# A minibinder against Actinomycetes thymidine kinase

The target is thymidine kinase from Actinomycetes.

Target sequence: MAKLHFRYAAMNAGKSVALLQVGHNYESLGKQILIVKPAVDSKGGDRVVSRLGVERPVDFLWVDGEKLPAEEAKLDVILVDEAQFLSSRQVNELLDVAVRVGITVIAYGLRTDFRGDNFPGAARLLSVAHEIEEIRTLCRCGSKATMNLRKVAGTPVFDGDQVAIDDGSVEYESVCAACHQRERTTAGASWD

Starting binder: LKAQIARTKRLIATSERDLAALRKGFAKLLKVKGDKIADGIANGDPEKDVNANPYDVVNATGDFPSFEASLIENIRRLKRKLRELQRELAAQ

Predicted complex (target, then binder):
Amino acid sequence: MAKLHFRYAAMNAGKSVALLQVGHNYESLGKQILIVKPAVDSKGGDRVVSRLGVERPVDFLWVDGEKLPAEEAKLDVILVDEAQFLSSRQVNELLDVAVRVGITVIAYGLRTDFRGDNFPGAARLLSVAHEIEEIRTLCRCGSKATMNLRKVAGTPVFDGDQVAIDDGSVEYESVCAACHQRERTTAGASWD
Amino acid sequence: LKAQIARTKRLIATSERDLAALRKGFAKLLKVKGDKIADGIANGDPEKDVNANPYDVVNATGDFPSFEASLIENIRRLKRKLRELQRELAAQ
Repeated sequence: MAKLHFRYAAMNAGKSVALLQVGHNYESLGKQILIVKPAVDSKGGDRVVSRLGVERPVDFLWVDGEKLPAEEAKLDVILVDEAQFLSSRQVNELLDVAVRVGITVIAYGLRTDFRGDNFPGAARLLSVAHEIEEIRTLCRCGSKATMNLRKVAGTPVFDGDQVAIDDGSVEYESVCAACHQRERTTAGASWD
Repeated sequence: LKAQIARTKRLIATSERDLAALRKGFAKLLKVKGDKIADGIANGDPEKDVNANPYDVVNATGDFPSFEASLIENIRRLKRKLRELQRELAAQ
């Protein structure tokens, strides 16, 4: 039975690299793939872009409310980039495609934002995916990174919009929960 | 059969392009990180030269060896498949 997979990681952990590698592997075996990305005002637009220089066009830029074109093409695999930005309805459609149509779905994305709050697509994927995997990355302290610090001009911040416009002053660092809390305390911020 | 040959040729071309891009991107990323570390050593100010994560290079590049190896093997597999398909067409 085909499954819905959610592969999540902290920021800068190579999620897009992993997606592109999996896509190449399936295609080399003669499989038909569809690369999907939610239609949001985000980096990369209509492409999957990796930090290692490999990129490719998105096959379907998915507007919420639009039906996924899974049945019209004889697909073996759907790869989703930036899956944290999907709506619950879009995630439910991915589950339906896996169970009813029998297409393997692998969704890549973040789990939480820089405040430690969930993204709607990630929350739904954590609830309904058949397989959940963490792509591991290391905190500055050597522990597993599970959270992200947002930095503006080098200074950690703990408020602001969940999705920031990238103007070159915003950076992210993947950290463990202890380092995240330490930085929050140093900045005088609360979890609220 | 002709459609399969055309698809296989496209996948080879795409994979060779991506292998070259991967190698260039990896080298560029190492240079950028190396320059930041060297600048920090020269200035004696680690806060100024890095974002304070000594594992940043590993986190950014950890998948490079497996991706490079799989692209190389996938290109070899696709080239074998292309030769097989071409022999099949010639036998018709």

The structures and effects described here are a model's predictions, plausible but unverified by experiment.

## Around the target's H24 and R140

The first design made the mutation N74T in the binder's helix 2, where the asparagine hydrogen-bonded to the target's N25 and S28. The variant was predicted to lose affinity. Threonine still lay against S28 but bonded to H24 instead, and the binder's D18 lost its own bond to that histidine. The shorter side chain probably could not bridge N25 and S28, so N74 stayed.

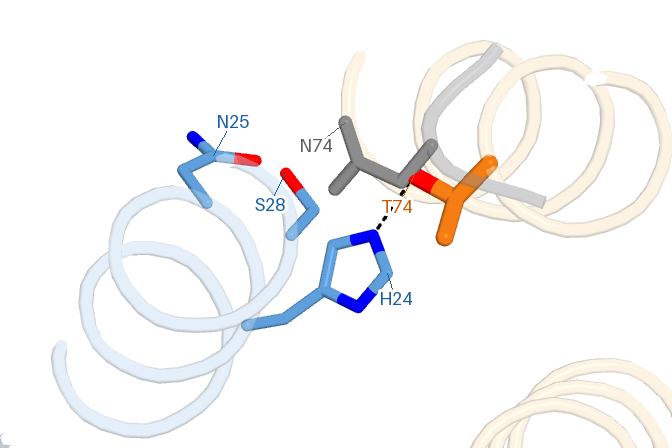
N74T beside the target's H24, N25 and S28, with the old side chain in gray, the new one in orange and target residues in blue. Only one of the repeated predictions is pictured each time, with dashes for its possible hydrogen bonds; the text follows the consensus of the predictions, so the two can differ.

P54D replaced a proline in the binder's loop that rested against the target's R140. In modelled binding, this variant was about level with the running best, and it was not kept. Aspartate found no lasting partner, despite the nearby arginine, and the binder's N53 and Y55 lost contacts with that target loop. This edge of the interface seemed to tolerate loosening.

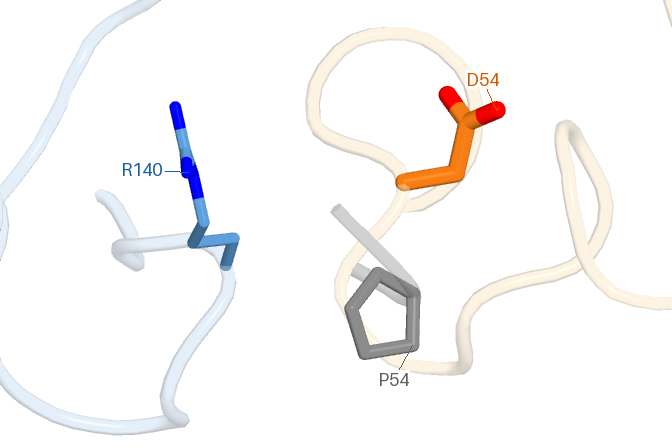
P54D with the target's R140.

S15N changed a serine in the binder's helix 1 that only grazed the target's H24. When it was introduced, the predicted complex was weaker. Asparagine grazed H24 in the same way, so the contacts did not explain the loss. The serine remained.

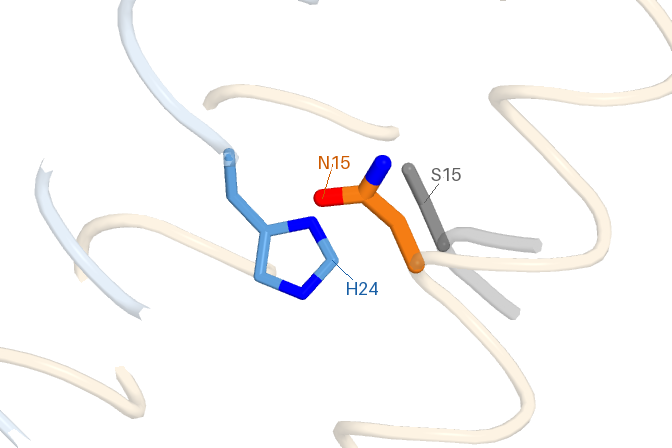
S15N with the target's H24.

## The margins of the interface

P65L removed a proline from the binder's helix 2 that had no persistent contact with the target. The variant was expected to gain affinity and became the running best. Leucine did not engage the target either, but the binder's D63 formed a salt bridge with the target's R51, and its S70 hydrogen-bonded to Q21. The binder's N53, P54 and N59 gave up contacts with the target's L138 and R140. Proline lacks the backbone NH that helices use for hydrogen bonding, so replacing it may have let helix 2 settle differently.

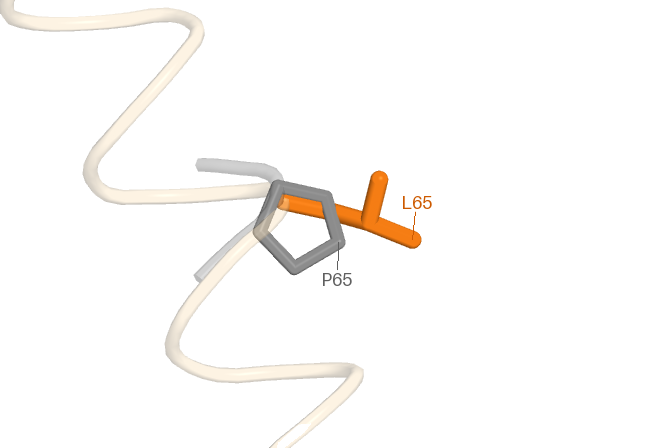
P65L, with no target residue close enough to be drawn.

D35K reversed a charge in the binder's helix 1, at a position clear of the target. This variant was computed to bind about as well as the running best and was set aside. Lysine also stayed clear, and a new contact between the binder's V50 and the target's K151 brought no evident benefit.

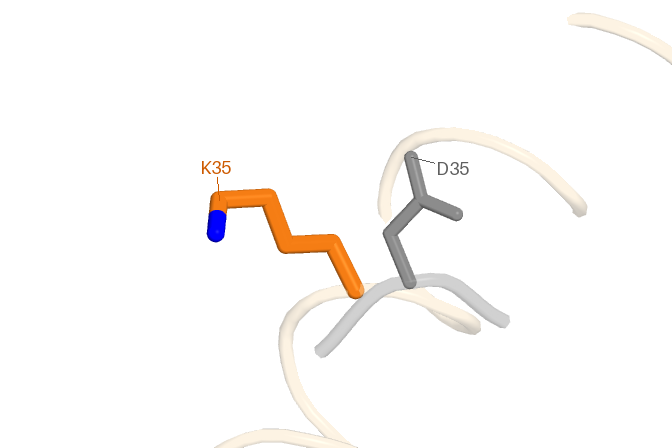
D35K, with no target residue near enough to show.

## The contact face of helix 2

Y55S took away a binder ring that lay across the target's L138, R140 and G142. With serine there, the predicted complex was about as tight as before, and the tyrosine was retained. Serine reached only L138, but the binder's V58 and N59 also met that leucine, with N59 bonding to its backbone. These contacts may have made up for the missing ring.

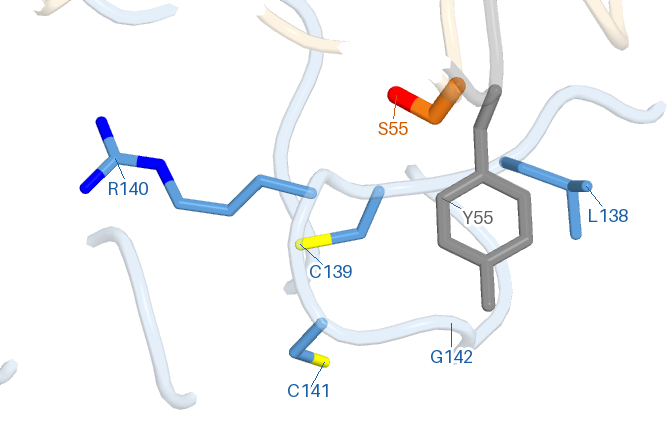
Y55S beside the target's L138, C139, R140, C141 and G142.

F67T replaced the binder phenylalanine that nestled among the target's L20, Q21, H24 and V54. The variant was predicted to lose a great deal of affinity and was dropped. Threonine touched only V17. New polar contacts elsewhere, including a salt bridge from the binder's D56 to the target's R51, did not compensate. A small polar side chain probably left unfilled the largely nonpolar hollow that the ring had covered.

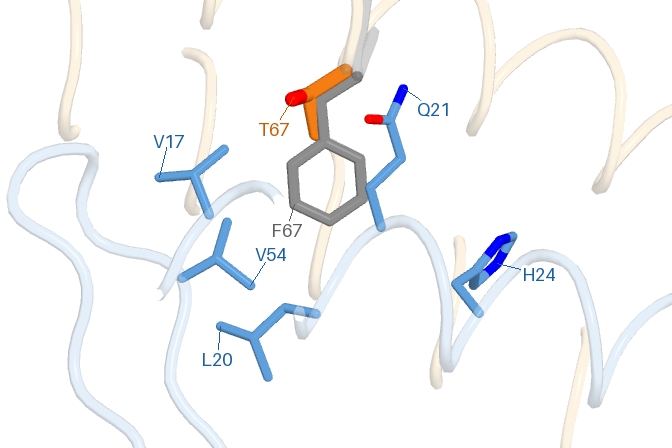
F67T among the target's V17, L20, Q21, H24 and V54.

One helical turn along, L71H changed a binder leucine that leaned on the target's H24. The model made this variant a far weaker binder than the running best. Histidine still touched H24, but helix 1 of the binder lost the hold of R7 on the target's K31 backbone, L11 on E27 and D18 on H24. A polar ring in a snug hydrophobic position may have disturbed how both helices sat. The leucine stayed.

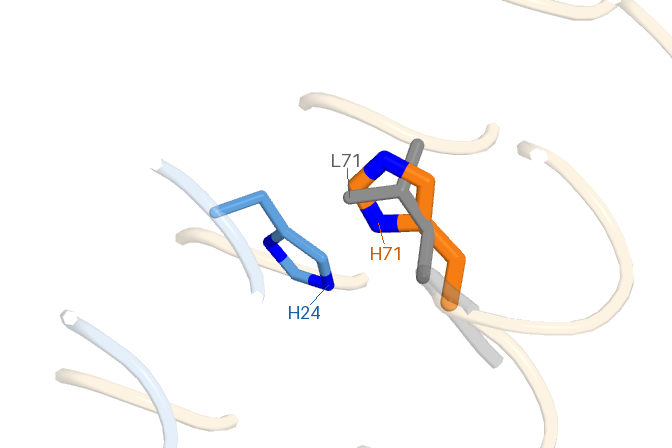
L71H with the target's H24.

N59F swapped out a binder asparagine that touched and hydrogen-bonded to the target's T137. When it was introduced, the modelled complex was essentially no different in strength, and the mutation was not adopted. Phenylalanine lay against T137 and L138, and the binder's N53 regained its bond to the L138 backbone. The added contacts seemed to offset the lost hydrogen bond.

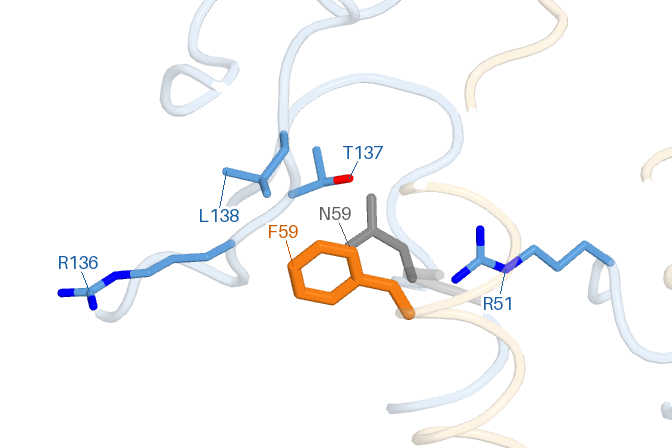
N59F with the target's R51, R136, T137 and L138.

L71R returned to the binder leucine beside the target's H24, this time with a long, charged side chain. The variant was expected to lose much of its affinity and was discarded. The model could not place the binder reliably, so no new contacts could be read. Together with L71H, this suggested that the position needs a nonpolar side chain of roughly leucine's shape.

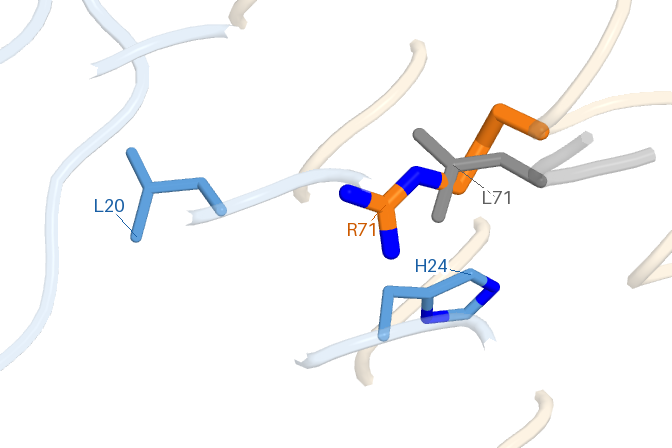
L71R with the target's L20 and H24.

F64L shrank a binder side chain that just brushed the target's L52. This variant was a weaker predicted binder than the running best, so F64 was kept. Leucine brushed L52 too, and the binder's N53 even gained a bond to the target's L138 backbone. The contacts left the loss unexplained, though the ring may have supported the binder's own fold.

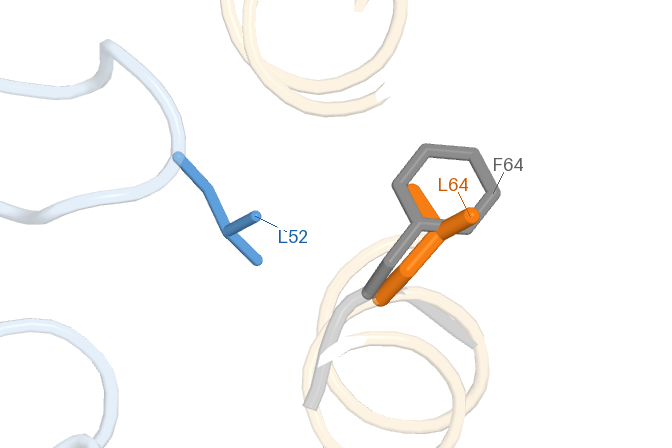
F64L with the target's L52.

## The binder's loop and helix 1

D45K reversed a charge in the binder's loop, where the aspartate had no regular partner on the target. With this mutation, the predicted complex was tighter, and the design became the running best, now P65L/D45K. Lysine made no lasting contact itself. However, the binder's K36 formed a salt bridge with the target's E171, its L29 met R51, and its N53 bonded to the L138 backbone, while its D63 left V17. The effect was presumably indirect, through the loop's shape or the local balance of charge.

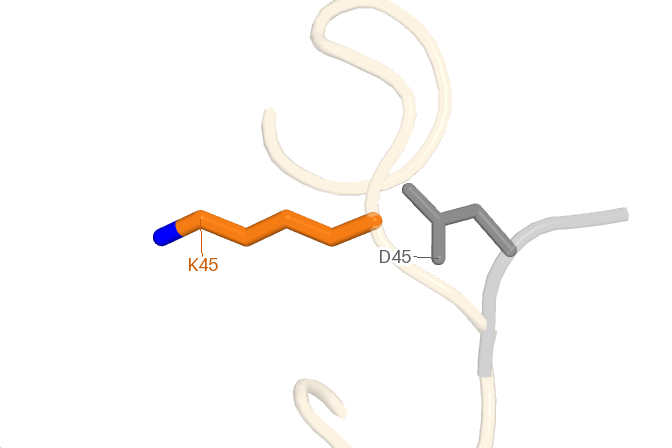
D45K, with the old binder laid onto the new pose and no target residue close enough to be drawn.

T14N altered a threonine in the binder's helix 1 that lightly touched the target's H24. The variant was predicted to keep about the affinity of the running best and was not carried forward. Asparagine made the same glancing contact, suggesting that either small polar residue fitted.

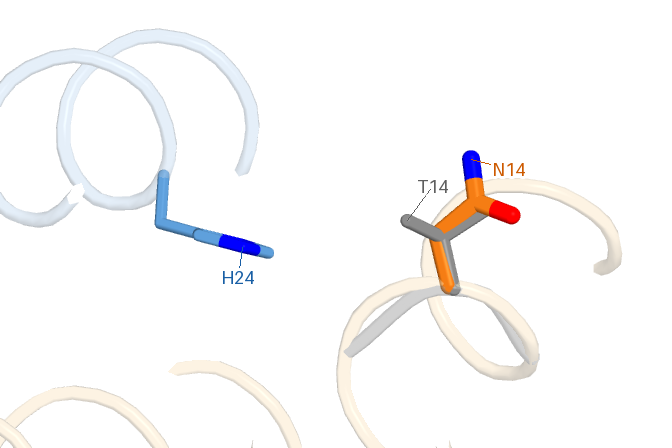
T14N with the target's H24.

D49Y put an aromatic ring in place of another binder loop aspartate that did not engage the target. This variant was modelled as a weaker binder than the running best and was rejected. Tyrosine found no partner, and two contacts gained with D45K disappeared: the binder's K36 with the target's E171, and its N53 with the L138 backbone. The aspartate may have helped hold the loop in a shape that allowed both.

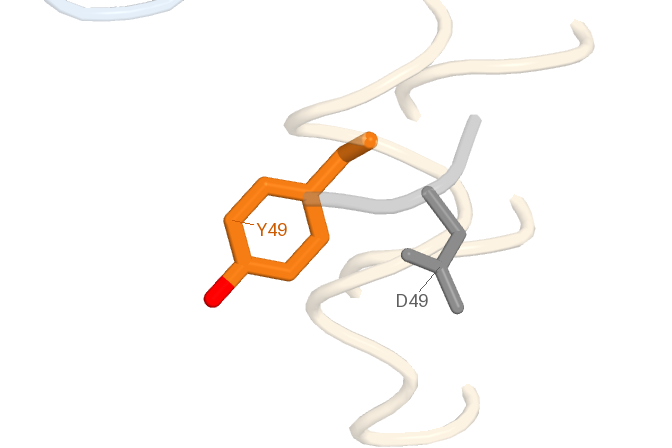
D49Y, with the old binder laid onto the new pose and no target residue near enough to show.

K28A trimmed a lysine in the binder's helix 1 that made no sustained contact with the target. When it was introduced, the computed complex was about as tight as before. Alanine made no contact either, so the charge seemed dispensable. The running best was unchanged.

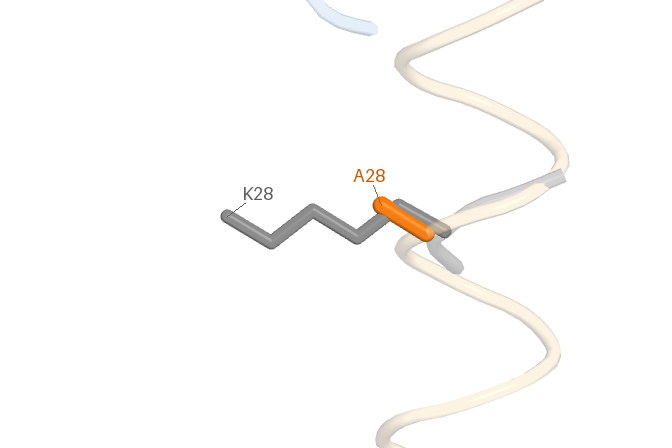
K28A, with no target residue close enough to be drawn.

## What the target wants from a binder

The best design overall was P65L/D45K. It was predicted to bind far better than the starting binder, with a confidently modelled interface.

Final binder: LKAQIARTKRLIATSERDLAALRKGFAKLLKVKGDKIADGIANGKPEKDVNANPYDVVNATGDFLSFEASLIENIRRLKRKLRELQRELAAQ

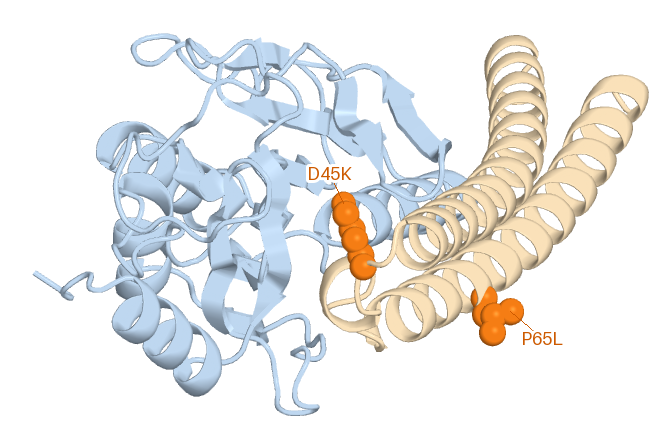
The whole final complex, with the target in pale blue, the binder in pale orange and the side chains that differ from the start as orange spheres.

The predictions favored a hydrophobic center on the binder's helix 2: a large ring at position 67 against the target's L20, Q21, H24 and V54, and leucine at 71 against H24. Polar or charged replacements there caused the largest predicted losses. Beside this center, they favored asparagine at 74, long enough to bond to the target's N25 and S28. In helix 1, the binder's D18 bonded to H24, and its L22 and F26 covered the target's L52, although none of these three was varied.

The target's loop from T137 to G142 was less demanding, as single swaps at binder positions 54, 55 and 59 changed little. Binder positions 14, 28 and 35 also tolerated the replacements tried.

Both predicted gains came from residues that did not themselves hold the target. Leucine at 65 and lysine at 45 were accompanied by salt bridges from the binder's D63 to the target's R51 and from its K36 to E171. Peripheral positions could also cost predicted affinity, so the model favored keeping the binder's S15, D49 and F64 over the substitutions tried. Above all, it favored avoiding polar side chains at 67 and 71, even when they brought new polar contacts elsewhere.